Engineer: The target is a MaoC-like domain-containing protein from Aneurinibacillus, and the binder is a nanobody. Both chains are numbered sequentially from their first residue.
Target: MQVGTELPPLEKPPITRMQLIKFAGASGDFNPIHTVESVAQEAALGGVIAHGMLIMGFAGQALATWVPRASIKKFGVRFSAITRPGDQITVRGQLTAKEETDEGTFIKIKLQAVDQKGEVKVKGMCEALLPRA
Starting binder, the first parent: QVQLQESGGGLEQPGGSLRLSCATSGVTSITGAMGWYRQAPGKQRELVATFINGSIIKYADFVEGRFTISRDNAKNTVYLQMNGLRPEDTAVYYCHALLFNPRELSMWMYWGQGTQVTVSS

Predicted complex (target, then binder):
């Protein structure tokens, strides 16, 4: 696998309001902009919005299909657009660096979470150190 | 640039104690999560204990009151005091940080190299 290789994408089903309620419970993030329509409308968000951490979680799930979880040293995301119930997220990734080191193979991955319209919700990167074969 | 360095692992007997330390550098905020995960051979990495937003503490159910997470902000160090150790606690223990930068609207996850804890018998 060489630099520039596109990794297998992760496709998620459309986000549901029940999913956001479950995520609020699991994460402890009970900000009502994610679950209460009237609060989200009053905050001028146009309706409830998904937690940024939920979308980061989708990105992390995709990473775990590309590299062993134990190899991940650094993973970061920038939130670039709001995600809403009904959005269908696809996580795409590309290998951007590969270097052999004394401690193993160091790699960098660039990734994006995009919706069904192609709008980028999250841009991210991962650094991983794979053990020697 | 954030770095996490674990120490304090080792070999212990059942019922014994260890104190793990995670020295942090490059962290100027406690927004997010910081704490400990572990991975035993053949198992998935699992949460042990973590601070959330600097003050809320969450423990995994298997901890059963045996471990205590703490921090020393002056030393930029997070600790895991492990008492009542059992053979099933044998694992590599990883320091973990999930940090939010509100100026950039970015979130960053960091892992340390891990420290081995082995409980005999």
């Amino acid at each position: 696998m060489q630099v520039g290789t596109e990794l297998p994408p992760l496709e998620k089903p459309p986000i549901t309001r029940m999913q956001l309620i479950k995520f609020a419970g699991a994460s402890g993030d009970f900000n009502p902009i994610h679950t209460v329509e009237s609060v989200a409308q009053e905050a001028a968000l146009g309706g409830v919005i998904a937690h940024g951490m939920l979308i980061m979680g989708f990105a992390g799930q995709a990473l775990a299909t590309w590299v062993p979880r134990a190899s991940i040293k650094k993973f970061g995301v920038r939130f670039s657009a709001i995600t809403r119930p009904g959005d269908q997220i696809t996580v795409r990734g590309q290998l951007t660096a590969k270097e052999e080191t004394d401690e193993g193979t160091f790699i960098k991955i660039k990734l994006q979470a995009v919706d069904q319209k192609g709008e980028v919700k999250v841009k991210g990167m991962c650094e991983a150190l794979l053990p020697r074969a | 640039q954030v770095q996490l360095q674990e120490s304090g692992g080792g070999l212990e007997q059942p019922g014994g104690s260890l104190r793990l330390s995670c020295a942090t550098s490059g962290v100027t905020s406690i927004t997010g999560a910081m704490g400990w995960y572990r991975q035993a051979p053949g198992k998935q990495r699992e949460l042990v204990a973590t601070f959330i937003n600097g003050s809320i503490i969450k423990y995994a159910d298997f901890v059963e009151g045996r471990f205590t997470i703490s921090r020393d902000n002056a030393k930029n160090t997070v600790y895991l005091q492990m008492n009542g150790l059992r053979p099933e606690d044998t694992a590599v223990y990883y320091c973990h940080a999930l940090l939010f930068n509100p100026r950039e609207l970015s979130m960053w996850m960091y892992w340390g190299q891990g420290t081995q804890v082995t409980v005999s018998s």
The structures and the verdicts we discuss are all computed by a model; none is measured in an assay.

Engineer: The first mutant has three mutations in CDR3: phenylalanine 100 to leucine, leucine 105 to phenylalanine and tyrosine 110 to histidine. Would they make the binder better?

Analyst: Probably not; it looks far worse in the predictions, so the parent stays. In the parent, the binder's Phe100 packs against the target's Phe79, Leu105 pairs with Phe79 backbone to backbone, and Tyr110 rests on the target's Lys74. The model can't place the mutant reliably, so its new contacts are unknown. Histidine's more polar ring may suit the spot by Lys74 poorly, but the three mutations can't be separated.

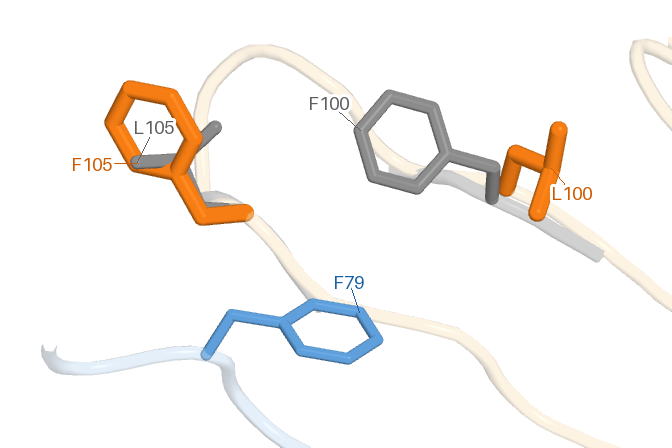
Close-up of leucine 105 to phenylalanine and phenylalanine 100 to leucine, with the old side chains in gray, the new ones in orange and the target's Phe79 in blue. Dashes in these pictures mark polar contacts in a single prediction; a bond that most other predictions lack is treated as absent in the text.

Engineer: Next is a single CDR3 mutation, methionine 109 to arginine. Does it bring about stronger binding than the parent's?

Analyst: No, predicted binding weakens, and the parent is kept. Met109 lies against the target's Phe75 and also pairs with it through the backbone. The arginine version has no dependable pose. One likely reason is that a charged side chain replaces a greasy one beside an aromatic ring, which seems costly in this parent.

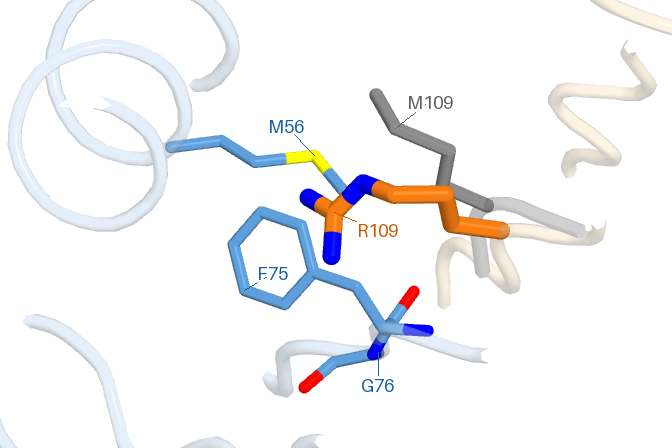
Close-up of methionine 109 to arginine, laid onto the earlier design's pose, with the target's Met56, Phe75 and Gly76.

Engineer: What do glutamate 104 to glutamine, leucine 105 to valine and serine 106 to leucine, all in CDR3, do to the strength of the complex?

Analyst: Together they weaken it greatly, by prediction, so the parent is unchanged. Glu104 makes a backbone hydrogen bond to the target's Arg78, Ser106 packs on that same arginine, and Leu105 pairs with Phe79. None of these can be traced in the mutant, whose pose is uncertain. Glutamine removes a negative charge near Arg78, which may hurt, though any of the three could be responsible.

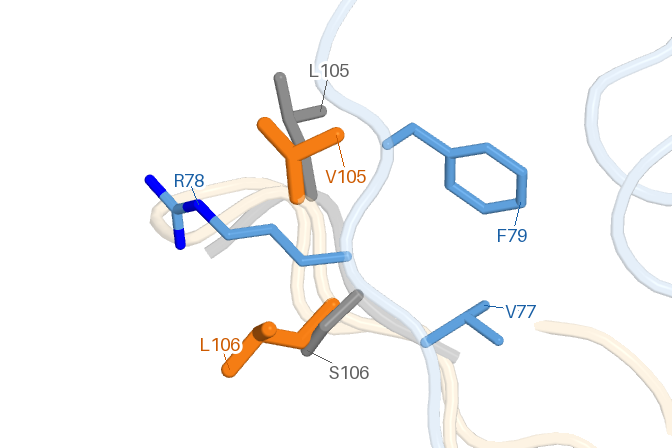
Close-up of leucine 105 to valine and serine 106 to leucine, with the target's Val77, Arg78 and Phe79.

Engineer: Now lysine 58 to threonine in CDR2, with glutamate 104 to aspartate and tyrosine 110 to lysine in CDR3. Would you be able to tell me whether this set damages the interface?

Analyst: Yes, binding likely suffers, and by a wide margin; the parent remains. Lys58 only grazes the target's Ala26, so it has little contact to lose. Glu104 and Tyr110 have more, at Arg78 and Lys74, but the mutant gives no trustworthy pose to compare. A plausible cost is lysine 110 facing the target's Lys74, positive against positive. The shared change leaves that unproven.

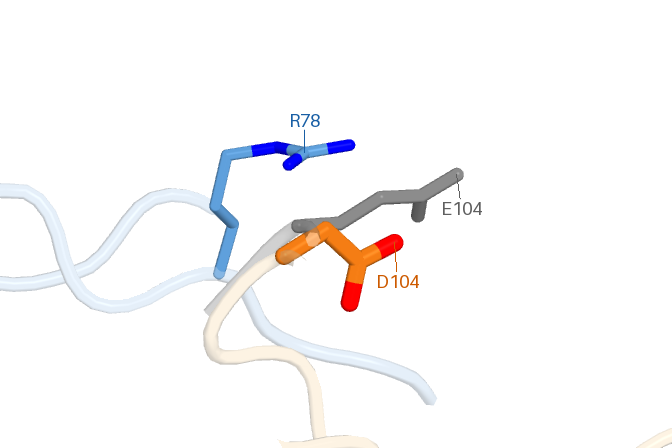
Close-up of glutamate 104 to aspartate, with the target's Arg78.

Engineer: Take tyrosine 110 to leucine alone. Does it leave binding unchanged?

Analyst: No, predicted binding goes up, and this mutant becomes the parent. Leu110 still packs on the target's Lys74. Elsewhere, the binder's framework Val2 gains a backbone hydrogen bond to Lys74, while framework Arg45 comes near Lys73, a like charge that is unlikely to help. Leu98 loses its packing on Met56, and Phe100 now only grazes Phe79. Perhaps the smaller side chain lets the framework settle closer to Lys74.

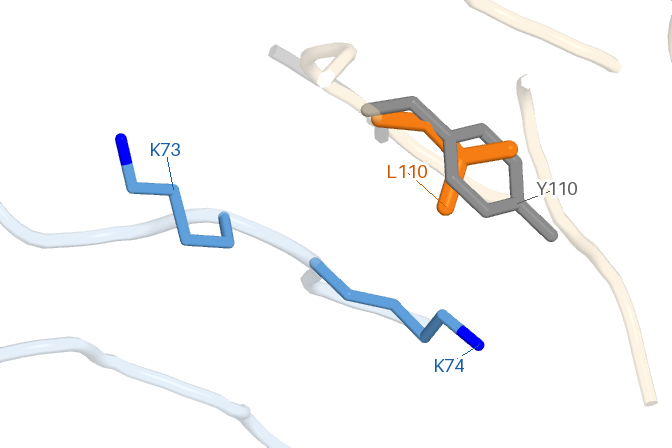
Close-up of tyrosine 110 to leucine, with the target's Lys73 and Lys74.

Engineer: On that parent, consider phenylalanine 100 to leucine, methionine 109 to leucine and leucine 110 to alanine. Is this mutant worse at binding?

Analyst: Yes, far worse by prediction, and it is dropped. Phe100 has little contact to give up, but Met109 packs on and pairs with Phe75, and Leu110 covers Lys74. The mutant's own arrangement can't be read with confidence. Alanine is probably too short to cover Lys74 as leucine does, although the mutations at 100 and 109 may share the blame.

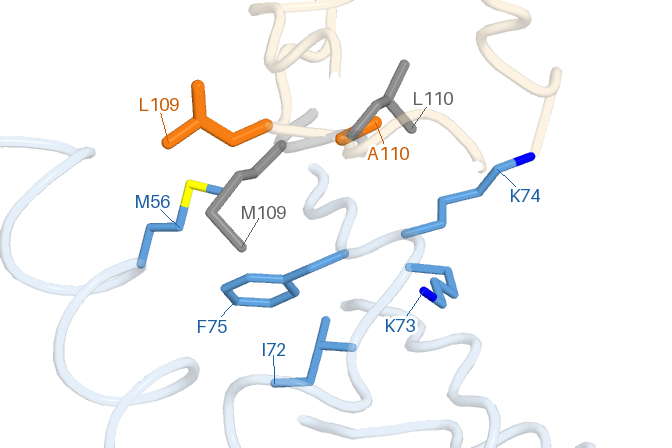
Close-up of methionine 109 to leucine and leucine 110 to alanine, laid onto the earlier design's pose, with the target's Met56, Ile72, Lys73, Lys74 and Phe75.

Engineer: Would phenylalanine 100 to threonine, leucine 105 to phenylalanine and methionine 107 to tyrosine make the binder better?

Analyst: Probably not; it looks about the same, so the parent stays. Thr100 has no lasting contact with the target, where Phe100 had only a glancing one. Phe105 keeps the backbone pairing with Phe79. Tyr107 does what Met107 did: it packs on Met53, Met56 and Phe79 and pairs with Val77. Met109 also reaches Ile72. Tyrosine's large ring can apparently cover the same greasy patch as methionine.

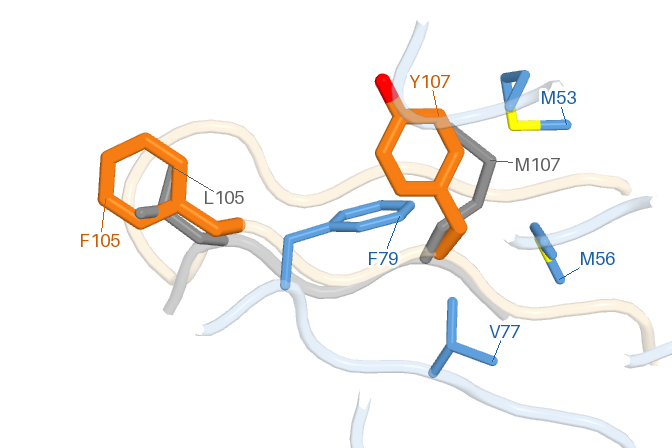
Close-up of methionine 107 to tyrosine and leucine 105 to phenylalanine, with the target's Met53, Met56, Val77 and Phe79.

Engineer: Does leucine 105 to arginine, on its own, bring about stronger binding than the parent's?

Analyst: No; predicted binding roughly matches the parent, which is kept. Residue 105 pairs with the target's Phe79 backbone to backbone both before and after. Since the backbone makes that contact, changing the side chain probably costs little.

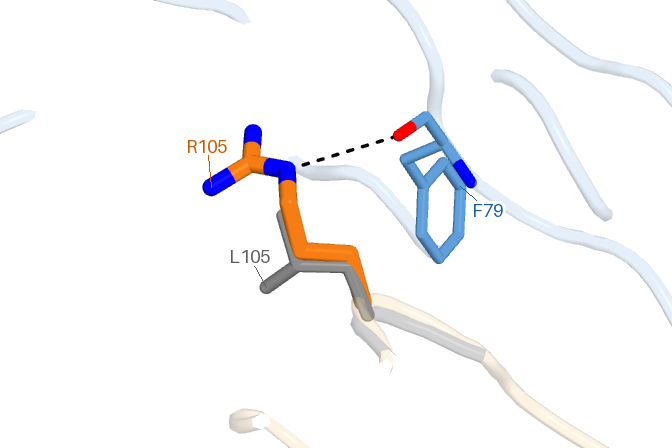
Close-up of leucine 105 to arginine, with the target's Phe79.

Engineer: What do glycine 32 to leucine in CDR1, serine 106 to threonine and leucine 110 to tyrosine do to the strength of the complex?

Analyst: They weaken it greatly in the model, and the parent stays. Residue 32 has no steady target contact either way. Thr106 keeps Arg78 and adds Val77, and Tyr110 still packs on Lys74. Trp108 and Met109 even gain contacts, with Phe75 and Met56, and Arg45 swaps its place near Lys73 for a hydrogen bond to the backbone of Arg69. What disappears is Val2's hydrogen bond to Lys74, perhaps because the bulkier tyrosine is back. That hardly accounts for so large a drop.

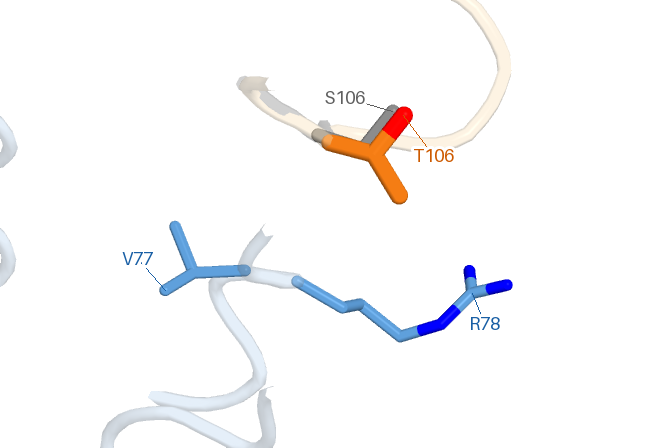
Close-up of serine 106 to threonine, with the target's Val77 and Arg78.

Engineer: Would you be able to tell me whether serine 106 to phenylalanine, tryptophan 108 to methionine and methionine 109 to lysine damage the interface?

Analyst: Yes, binding likely suffers badly, so the parent is retained. Trp108 lies across the target's Lys74, Gly76 and Met125, between Ser106 on Arg78 and Met109 on Phe75. The model offers no firm pose for the replacements. Methionine lacks tryptophan's broad aromatic face, a probable loss, but three neighboring mutations at once hide the main cause.

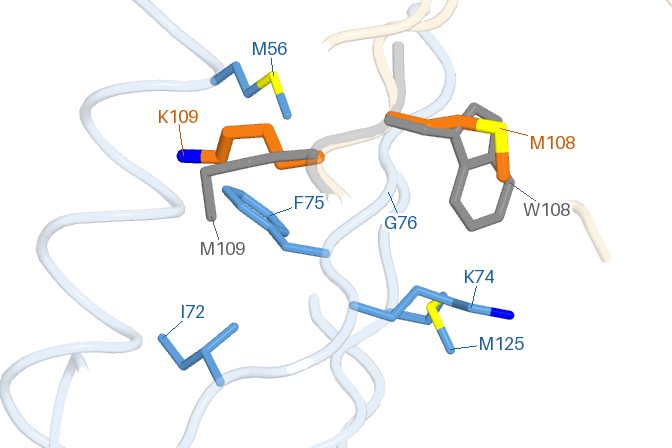
Close-up of methionine 109 to lysine and tryptophan 108 to methionine, laid onto the earlier design's pose, with the target's Met56, Ile72, Lys74, Phe75, Gly76 and Met125.

Engineer: Methionine 109 to arginine again, now beside Leu110. Does it leave binding unchanged?

Analyst: No, predicted binding goes down sharply, and the parent stands. This time there is a pose to read, and it is a different one: Arg109 leaves Phe75 and forms a salt bridge with the target's Glu42. The opposite charge may draw arginine there, but the new salt bridge doesn't appear to repay what the original placement offered.

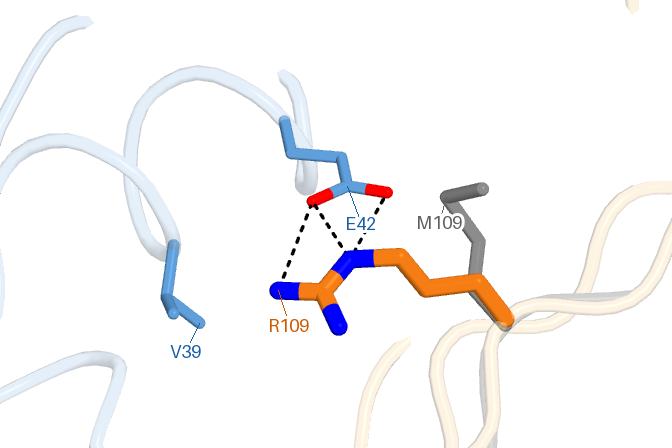
Close-up of methionine 109 to arginine, with the old binder laid onto the new pose and the target's Val39 and Glu42.

Engineer: Is the mutant with leucine 98 to phenylalanine, leucine 105 to arginine and serine 106 to threonine, all in CDR3, worse than the parent?

Analyst: No, it's better by prediction, and it becomes the new parent. Leu98 barely reached Met53, whereas Phe98 packs on both Met53 and Met56. Arg105 keeps the backbone pairing with Phe79 and adds a side-chain hydrogen bond to that residue's backbone. Thr106 touches Val77 as well as Arg78. Phenylalanine's larger greasy surface probably suits the two methionines, but the gain belongs to the set.

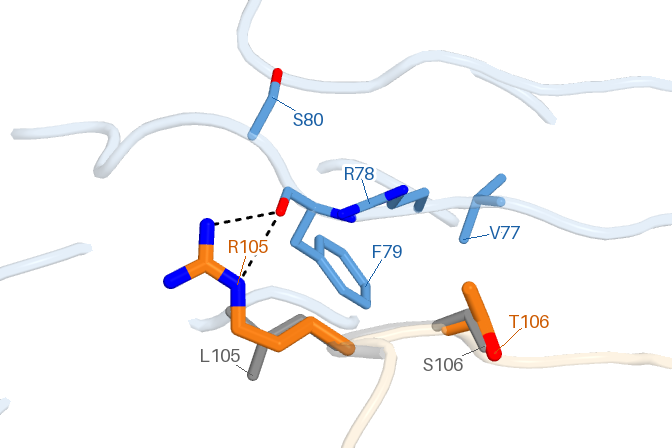
Close-up of leucine 105 to arginine and serine 106 to threonine, with the target's Val77, Arg78, Phe79 and Ser80.

Engineer: Would methionine 109 to arginine make this new parent better?

Analyst: Probably not; it looks far worse, and the parent is unchanged. Arg109 keeps the backbone pairing with the target's Phe75, but the side chain no longer packs on it. Losing that greasy contact is a reasonable explanation, since the pairing survives.

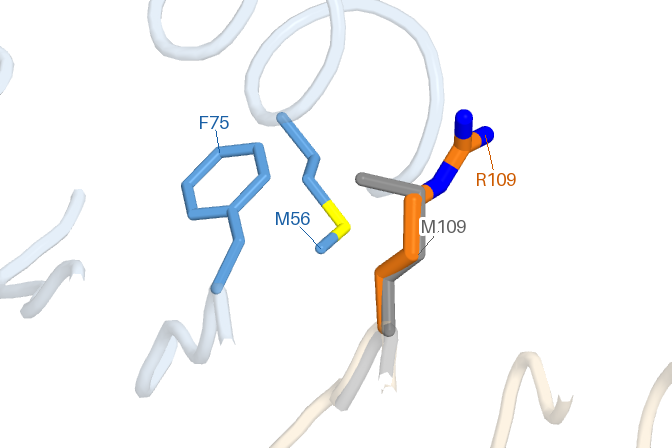
Close-up of methionine 109 to arginine, with the target's Met56 and Phe75.

Engineer: Does tryptophan 108 to asparagine bring about stronger binding than the parent's?

Analyst: No, predicted binding weakens greatly, and the parent stays. Trp108 packs on Lys74, Gly76 and Met125; Asn108 merely skims Phe75 and Gly76. The whole pose shifts. Phe98 trades Met53 and Met56 for Phe75, Val2 loses its hydrogen bond to Lys74, and new contacts from His96 to Arg69 and Phe100 to Met53 don't compensate. A small polar side chain likely can't fill tryptophan's place, and here no other mutation clouds the result.

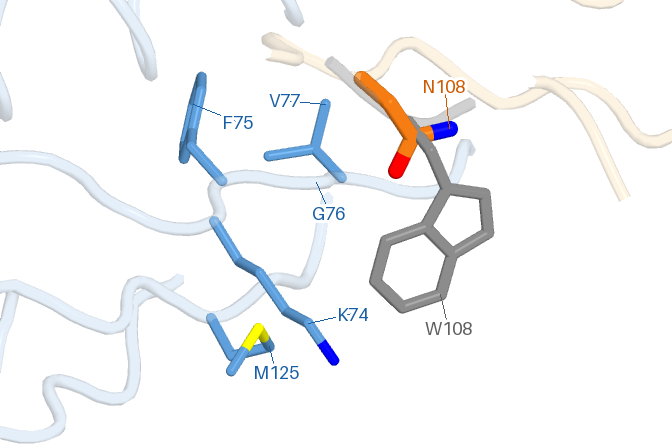
Close-up of tryptophan 108 to asparagine, with the target's Lys74, Phe75, Gly76, Val77 and Met125.

Engineer: What do phenylalanine 98 to asparagine, arginine 105 to threonine and leucine 110 to aspartate do to the strength of the complex?

Analyst: They weaken it greatly, the model suggests, so the parent holds. At stake are Phe98's packing on Met53 and Met56, Arg105's hydrogen bonds with Phe79 and Leu110's cover over Lys74. The mutant's pose is too uncertain to show which survive. Asparagine is a poor match for two greasy methionines, which may be part of the cause.

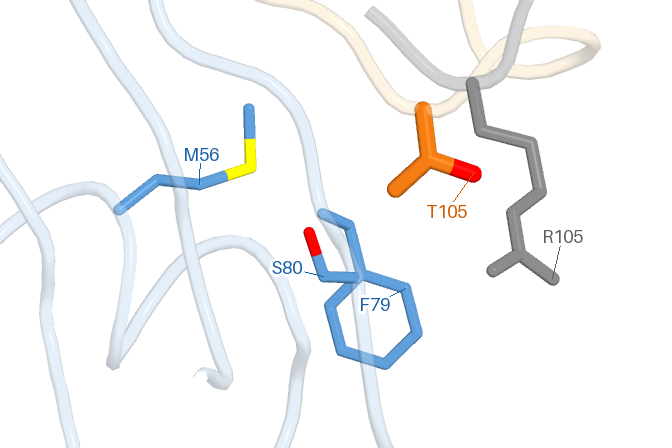
Close-up of arginine 105 to threonine, with the target's Met56, Phe79 and Ser80.

Engineer: Now methionine 109 to arginine along with two CDR1 mutations, glycine 32 to leucine and alanine 33 to lysine. Would you be able to tell me whether they damage the interface?

Analyst: No, the set likely benefits binding, and this mutant becomes the parent. Arg109 now keeps its backbone pairing with Phe75 and packs on both Phe75 and Met56. Arg45 gains a side-chain hydrogen bond to the backbone of Ala70. Residues 32 and 33 have no steady target contact before or after. Arginine 109 alone fares far worse in the same background, so the CDR1 mutations seem to matter, perhaps indirectly; the contacts don't show how.

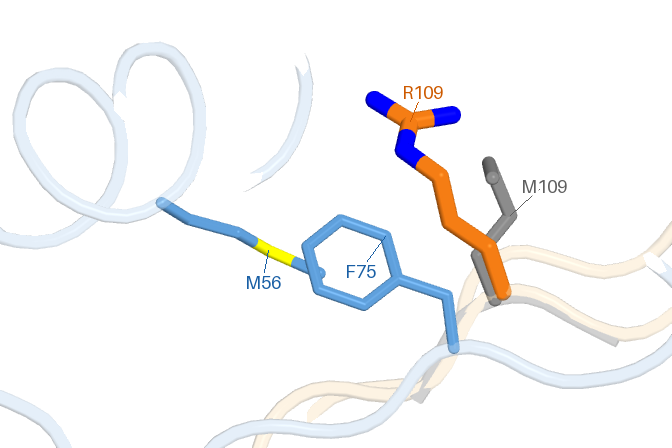
Close-up of methionine 109 to arginine, with the target's Met56 and Phe75.

Engineer: Do phenylalanine 98 to glutamine, arginine 105 to tyrosine and arginine 109 to glycine leave binding unchanged?

Analyst: No, predicted binding goes down by a large margin, and the parent stays. The parent has Phe98 on Met53 and Met56, Arg105 bonded to Phe79, and Arg109 on Met56 and Phe75. No reliable pose shows what replaces them. Glycine has no side chain to cover Met56 or Phe75, a likely loss, though not one that can be isolated.

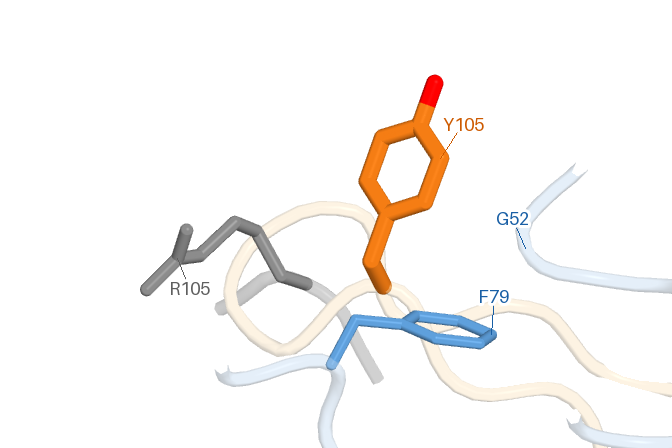
Close-up of arginine 105 to tyrosine, laid onto the earlier design's pose, with the target's Gly52 and Phe79.

Engineer: Is the mutant with glutamate 104 to aspartate, threonine 106 to isoleucine and leucine 110 to asparagine worse at binding than the parent?

Analyst: Yes, far worse in the predictions, so the parent is kept. Glu104 has its backbone hydrogen bond to Arg78, Thr106 packs on Val77 and Arg78, and Leu110 packs on Lys74. The mutant can't be placed with confidence. Asparagine gives up leucine's greasy surface at 110, one possible cost among three.

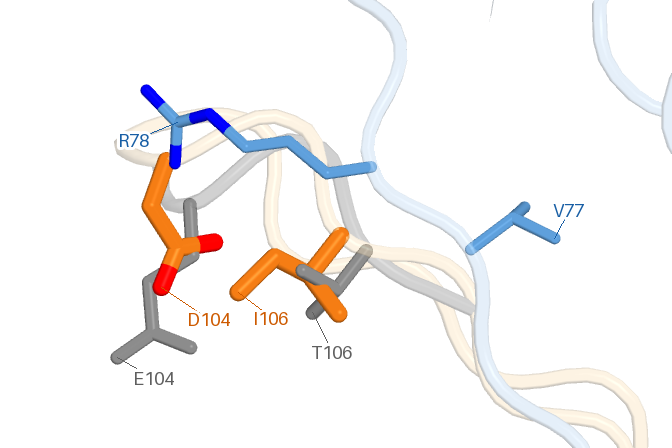
Close-up of threonine 106 to isoleucine and glutamate 104 to aspartate, with the target's Val77 and Arg78.

Engineer: Which design is the overall best, then?

Analyst: The parent that came from the leucine 32, lysine 33 and arginine 109 mutant. It is predicted to be far better than the starting binder, with moderate confidence in its interface.
Best design: QVQLQESGGGLEQPGGSLRLSCATSGVTSITLKMGWYRQAPGKQRELVATFINGSIIKYADFVEGRFTISRDNAKNTVYLQMNGLRPEDTAVYYCHAFLFNPRERTMWRLWGQGTQVTVSS

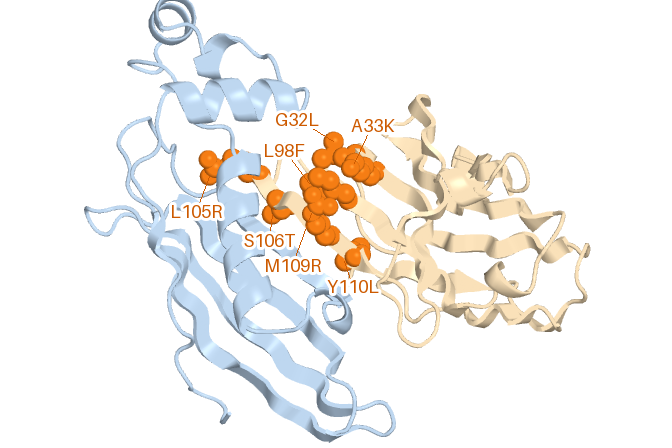
The whole final complex, with the target in pale blue, the binder in pale orange and the side chains that differ from the start as orange spheres.

Engineer: What does this target want from a binder?

Analyst: The predictions favor a CDR3 that pairs along the target's strand from Lys73 to Phe79, with backbone contacts from residues 105, 107, 109 and 111. Position 108 needs tryptophan's broad aromatic surface over Lys74, Gly76 and Met125; asparagine alone is very costly there. Position 107 wants a large side chain over Met53, Met56 and Phe79, and methionine or tyrosine will serve. Position 98 seems to favor phenylalanine on the two methionines, and polar replacements appear only in losing sets.

At 110, leucine beats tyrosine in the one clean comparison. Histidine, lysine, alanine, aspartate and asparagine all sit in losing combinations, so avoiding small or polar side chains there is sensible but unproven. Position 105 tolerates arginine in place of leucine, because the backbone does the pairing. Threonine at 106 adds contact with Val77, but its own effect is never isolated. Glutamate 104 is best left alone, since both sets that change it lose.

Position 109 depends on context: arginine fails alone in three parents, yet succeeds with leucine 32 and lysine 33. The predictions favor introducing it only with that CDR1 pair, and checking that it still lies on Phe75.